Designing a nanobody against a bacterial SCP2 domain

The target was a bacterial SCP2 domain-containing protein. Its site ran along a helix, through an exposed loop and onto a further helical stretch, and the binder was a nanobody of 116 residues. Every structure and effect described here was predicted, and no binding measurements were involved.

Target sequence: MPAYLTPEWFSAADSALRADATLRTASLNSTLILQQTVRCDDETITWHIRLENGSVSLHVGAAENPTVAFSCDRSIADAIHIGLISAQAAFMSGNLQLGGDVSALISNGELFAGLGDALAALR

Starting nanobody: QVQLQESGGGLVQAGGSLRLSCAASGNGVSKYNMGWYRQAPGKEREFVAGIKRDITLYADSVKGRFTISRDNAKNTVYLQMNSLKPEDTAVYYCAAYDPSAGILYWGQGTQVTVSS

Residues are numbered sequentially along each chain, without an antibody numbering scheme. In the starting model, the target's Leu84 lay against the nanobody's Asn33, Phe47, Lys52 and Tyr97, while the nanobody's Leu57 rested on the neighboring helix. Each trial was compared with the parent sequence, meaning the best design up to that point.

The first trial was L104A, in CDR3, and the parent sequence was predicted to remain by far the better binder. Leu104 had only grazed the target's Ala89, yet the variant could not be placed reliably on the target. So light a contact hardly explains this, though leucine may also have supported its own loop.

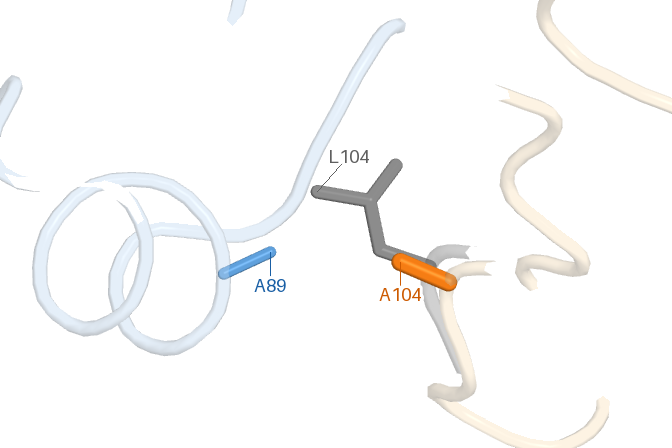
L104A beside the target's Ala89, with the old side chain gray, the new one orange and target residues blue. In every panel, a dashed line is a polar contact in that particular model; some don't hold up in repeat predictions, and the text doesn't count them.

K52T and Y58W came together in CDR2, and the computed consequence for complex formation was a large loss. Lys52 had hydrogen-bonded to the backbone of the target's Ile82 and lain against Leu84, while Tyr58 only brushed Ser75. No dependable binding arrangement emerged. Threonine probably lacked lysine's reach, but the bulkier tryptophan may share the blame.

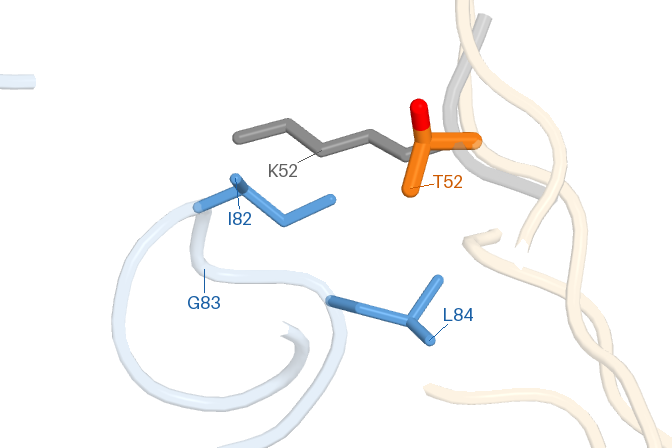
K52T with the target's Ile82, Gly83 and Leu84.

Incorporating G50D and A59G was predicted to reduce affinity sharply. The nanobody's Gly50 had sat at the edge of the target's Leu84, and its Ala59 just within reach of Ser75. The variant's position was uncertain. Aspartate may have brought a charge too near the greasy leucine, while the new glycine may have loosened the backbone.

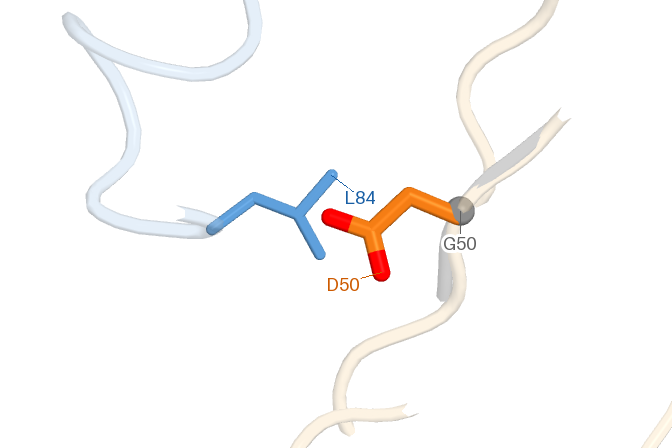
G50D next to the target's Leu84.

Of the parent sequence and a variant carrying K52L and A59S, the parent was the better predicted binder by a wide margin. The variant found no convincing fit. Leucine is as nonpolar as lysine's stem but has no amine to offer the backbone of the target's Ile82. That is a plausible cause, although the serine near the target's Ser75 was not tested separately.

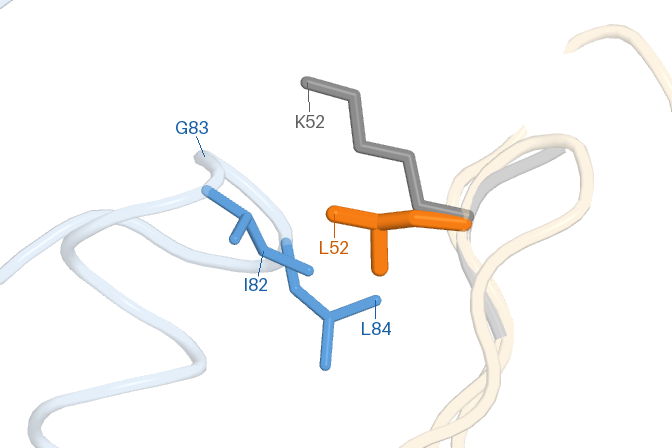
K52L with the target's Ile82, Gly83 and Leu84.

M34Y in CDR1, paired with I103T in CDR3, was classed as affinity-enhancing in the prediction. Met34 had skimmed the target's Leu84 and Ile103 had made no lasting contact. Neither new residue held onto the target, and the nanobody's Phe47 lost its packing against Leu84. The contacts do not explain the gain, which may have come from within the nanobody. Both substitutions were carried forward.

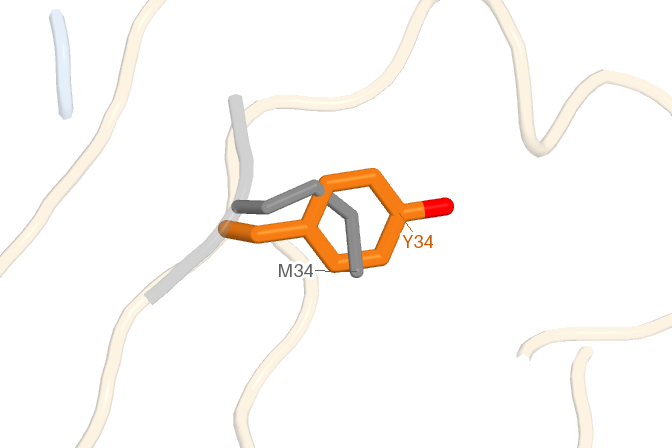
M34Y, with no target residue close enough to be drawn.

With I55Q in CDR2, the parent sequence was expected to stay far ahead. Ile55 had leaned on the target's Ile82, a pairing of two hydrophobic side chains, and the glutamine variant had no well-defined place on the target. In this background, a polar amide seemed a poor substitute for that contact.

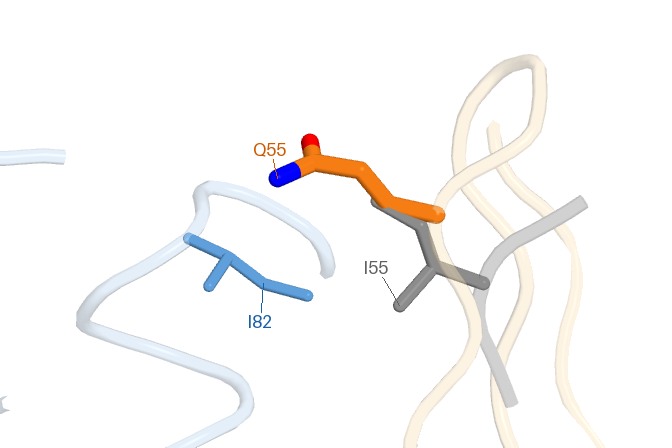
I55Q beside the target's Ile82.

For N33I with L57I, the modelled effect on complex formation was a heavy loss. Asn33 had hydrogen-bonded to the backbone of the target's Gly83 and Leu84, and Leu57 had covered Asp78, Ala79 and Ile82. No trustworthy complex was obtained. Isoleucine branches close to the backbone and has no polar side-chain group, so either position could have been a poor match.

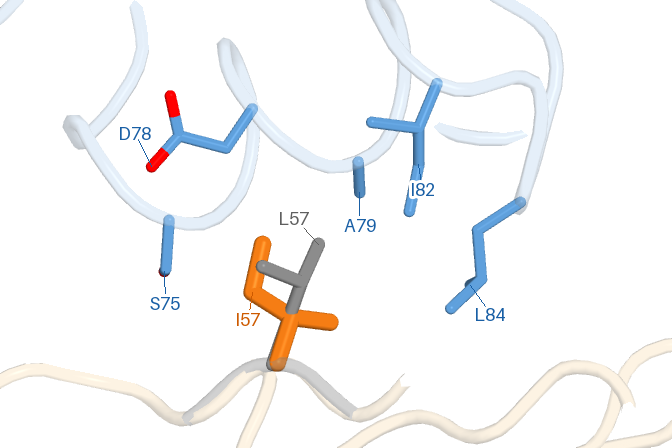
L57I with the target's Ser75, Asp78, Ala79, Ile82 and Leu84.

Introducing G102D in CDR3 was predicted to boost affinity. Gly102 had made no persistent contact, whereas Asp102 formed a hydrogen bond with the target's Ser86. A carboxylate is a good acceptor for a serine, and this substitution was made alone, so the new bond is a likely source of the gain. Asp102 joined the parent sequence.

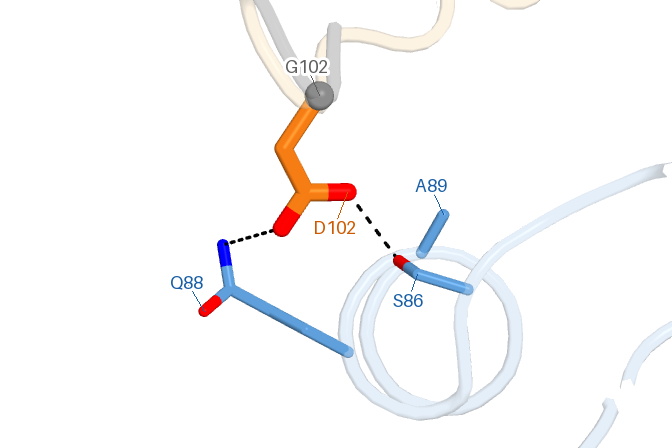
G102D with the target's Ser86, Gln88 and Ala89.

Between the parent sequence and the N33M, L57W variant, the calculations strongly favored the parent. The variant could not be positioned with any certainty. Methionine could not reproduce Asn33's bonds to the target's loop, and tryptophan may have been too large for Leu57's place on the helix. Their separate effects are unknown.

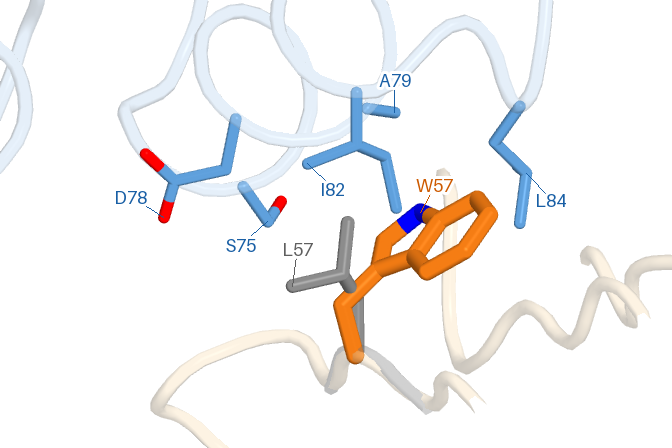
L57W with the target's Ser75, Asp78, Ala79, Ile82 and Leu84.

K52P was predicted to be strongly affinity-reducing, and it yielded no reliable complex. Proline removed both the amine that had bonded to the target's Ile82 backbone and the long stem that had lain on Leu84. Its ring may also have distorted CDR2. Unlike the earlier substitutions of Lys52, this one tied the loss to that position alone.

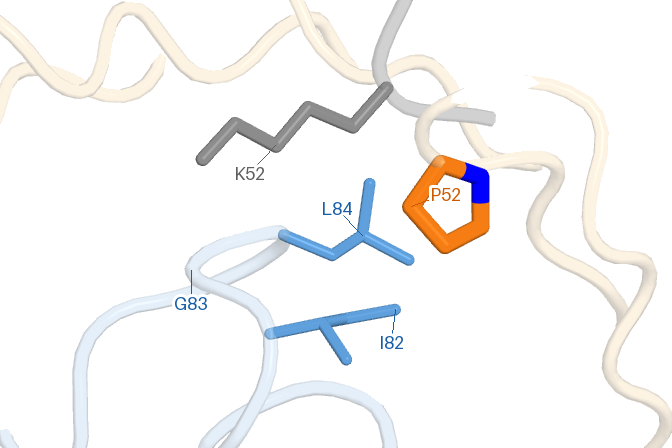
K52P with the target's Ile82, Gly83 and Leu84.

Against N33S with A59G, the parent sequence remained the better predicted binder. Ser33 kept the packing and backbone hydrogen bond at the target's Leu84 but lost the bond to Gly83. Gly59, like the alanine before it, only brushed the target's Ser75. The missing bond or a more flexible backbone could have been responsible.

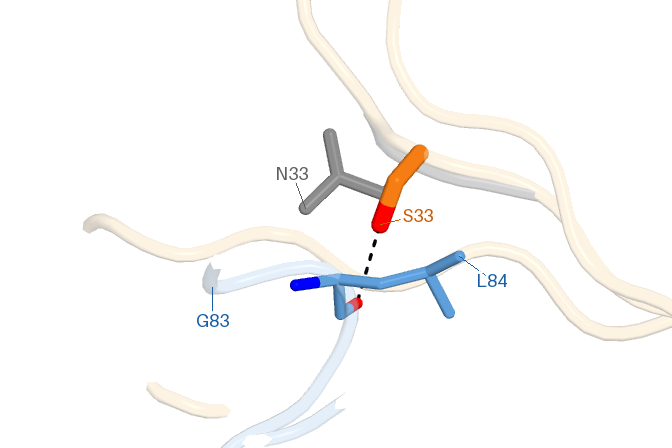
N33S with the target's Gly83 and Leu84.

G50R together with Y97E brought a large computed loss in complex formation. In CDR3, Tyr97 had spread across the target's Leu84, Ile85 and Ala89, and Gly50 had bordered Leu84. The variant had no clear docking position. Both substitutions put charge beside a nonpolar patch, where shedding water would probably be costly, and arginine added considerable bulk.

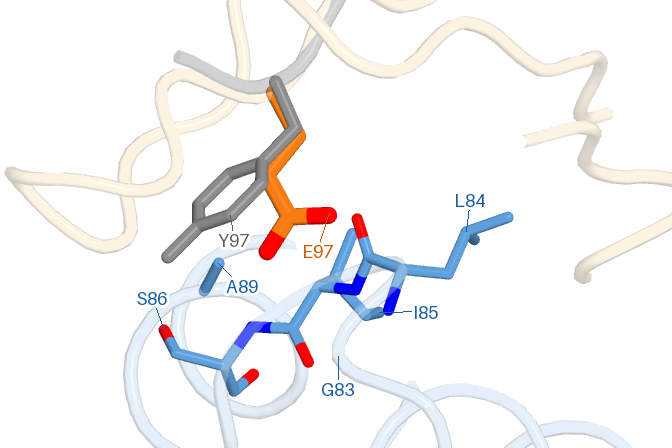
Y97E with the target's loop from Gly83 to Ser86, and Ala89.

Combining I55Q with L57V was predicted to raise affinity. Gln55 packed against the target's Ile82, as isoleucine had. The smaller Val57 kept Leu57's contact with Asp78, gave up Ala79 and Ile82, and picked up Ser75. I55Q alone had fared very badly, but the parent had since acquired Asp102, so either that or the valine may have made glutamine acceptable. Both substitutions were kept.

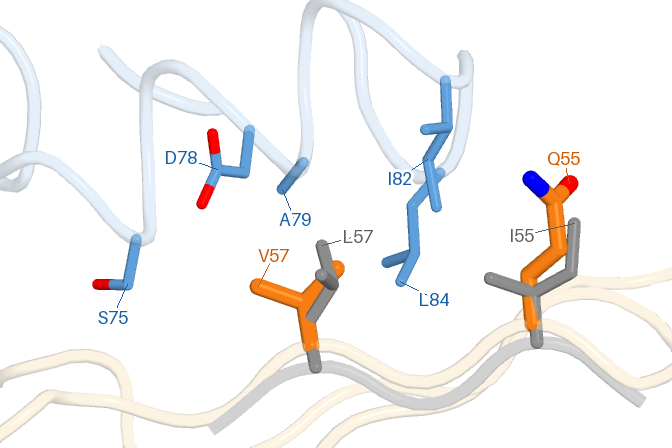
L57V and I55Q with the target's Ser75, Asp78, Ala79, Ile82 and Leu84.

Of the parent sequence and the Y58F, Y97G variant, the parent was much the stronger modelled binder. No credible arrangement was found for the variant. Phenylalanine merely removed a hydroxyl from a residue at the fringe of the target's Ser75, while glycine removed the whole ring covering Leu84, Ile85 and Ala89. The latter is the likelier cause, though it was not isolated.

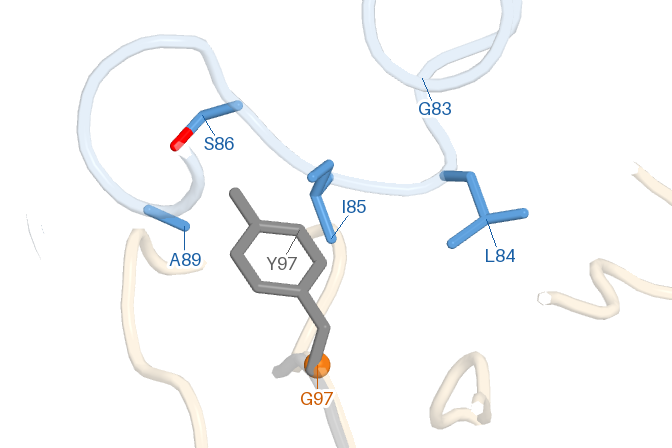
Y97G with the target's loop from Gly83 to Ser86, and Ala89.

I51R, in CDR2, was classed as roughly affinity-neutral by the prediction. Arginine, like isoleucine, made only glancing contact with the target's Leu84, and the nanobody's Asp102 gained packing against Gln88. The side chain at 51 apparently contributed little to the interface, and the parent sequence was retained.

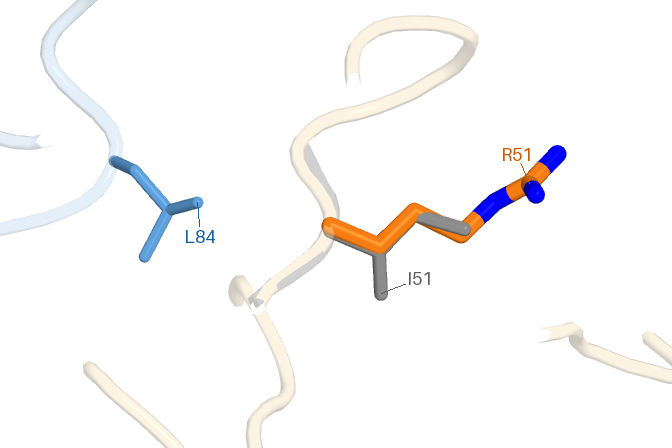
I51R near the target's Leu84.

With Q55M and L104F, the parent sequence was again expected to be the better binder. Met55 stayed on the target's Ile82, and Phe104 extended leucine's contact with Ala89 to Ile85 and Ser93. The nanobody's Phe47 regained Leu84, its Lys52 met Gly83, and its Tyr97 bonded to the Ser86 backbone, but its Trp106 lost Ser93. The added contacts brought no benefit, perhaps because the ring displaced its neighbors, although methionine may have contributed.

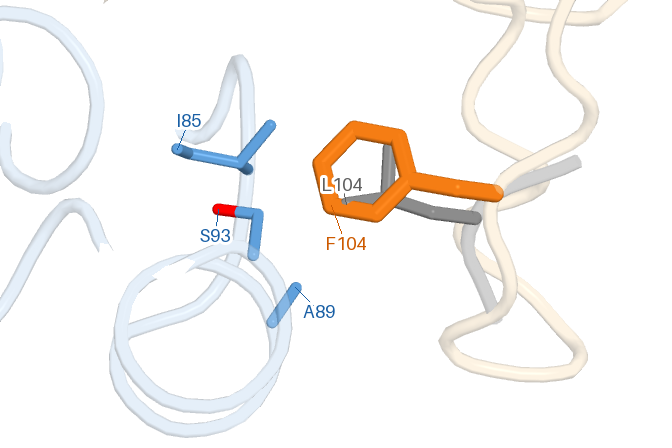
L104F with the target's Ile85, Ala89 and Ser93.

L104W on its own produced a large predicted loss in complex formation. Tryptophan touched the target's Ile85 as well as Ala89, and the nanobody's Lys52 gained contact with Gly83, so lost contacts cannot account for it. Taken with the alanine and phenylalanine variants, this suggests that position 104 suited a medium-sized side chain.

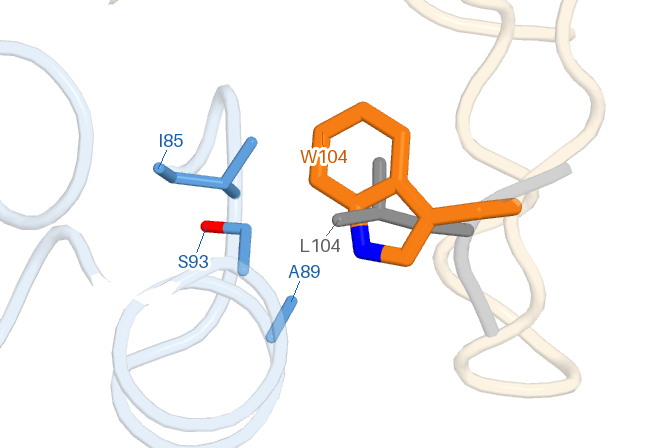
L104W with the target's Ile85, Ala89 and Ser93.

Incorporating N33Y was predicted to leave affinity about the same. Tyr33 packed on the target's Leu84 but made neither of asparagine's backbone hydrogen bonds. Those bonds were therefore dispensable in the model, possibly because a broad ring against leucine made up for them. The parent sequence kept Asn33.

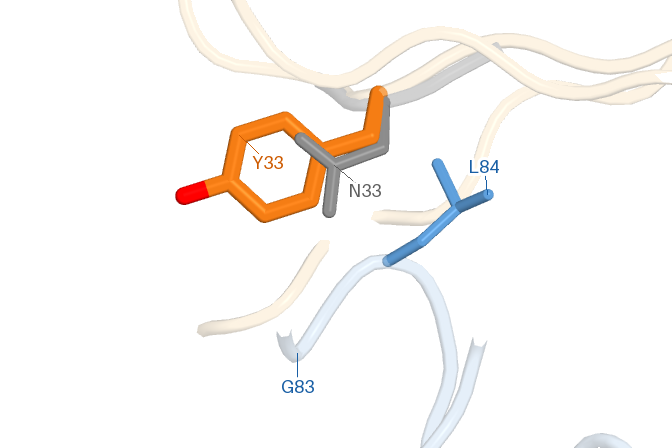
N33Y with the target's Gly83 and Leu84.

The best design overall carried M34Y, I55Q, L57V, G102D and I103T. It was predicted to bind far better than the starting nanobody, and its interface was modelled with confidence.

Final nanobody: QVQLQESGGGLVQAGGSLRLSCAASGNGVSKYNYGWYRQAPGKEREFVAGIKRDQTVYADSVKGRFTISRDNAKNTVYLQMNSLKPEDTAVYYCAAYDPSADTLYWGQGTQVTVSS

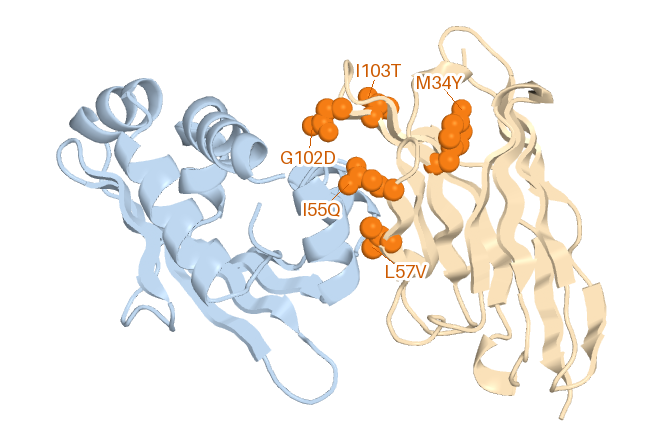
The final complex, with the target pale blue, the nanobody pale orange and side chains that differ from the start as orange spheres.

The predictions favor a binder that covers the target's Leu84 and satisfies the polar groups around it. Lysine at nanobody position 52 supplied both a nonpolar stem and a bond to the target's Ile82 backbone, despite lying near the like-charged Arg123. Position 33 accepted asparagine for hydrogen bonding or tyrosine for packing. Tyrosine at 97 covered the target's Leu84, Ile85 and Ala89, aspartate at 102 bonded to Ser86, and leucine at 104 suited Ala89. Along the helix, Gln55 and Val57 were favored as a pair with Asp102 present. The framework's Phe47 and Trp106 completed the interface, the former at the target's Ser75, Ile76 and Asn95, and the latter at Ser93.

The predictions argue against replacing the nanobody's Lys52 with shorter side chains, or making its Leu104 much smaller or larger. Less firmly, because these came in pairs, they disfavor charge at position 50, loss of the ring at 97 and extra bulk at 57. Against this target, they favor well-fitted side chains over simply adding contacts.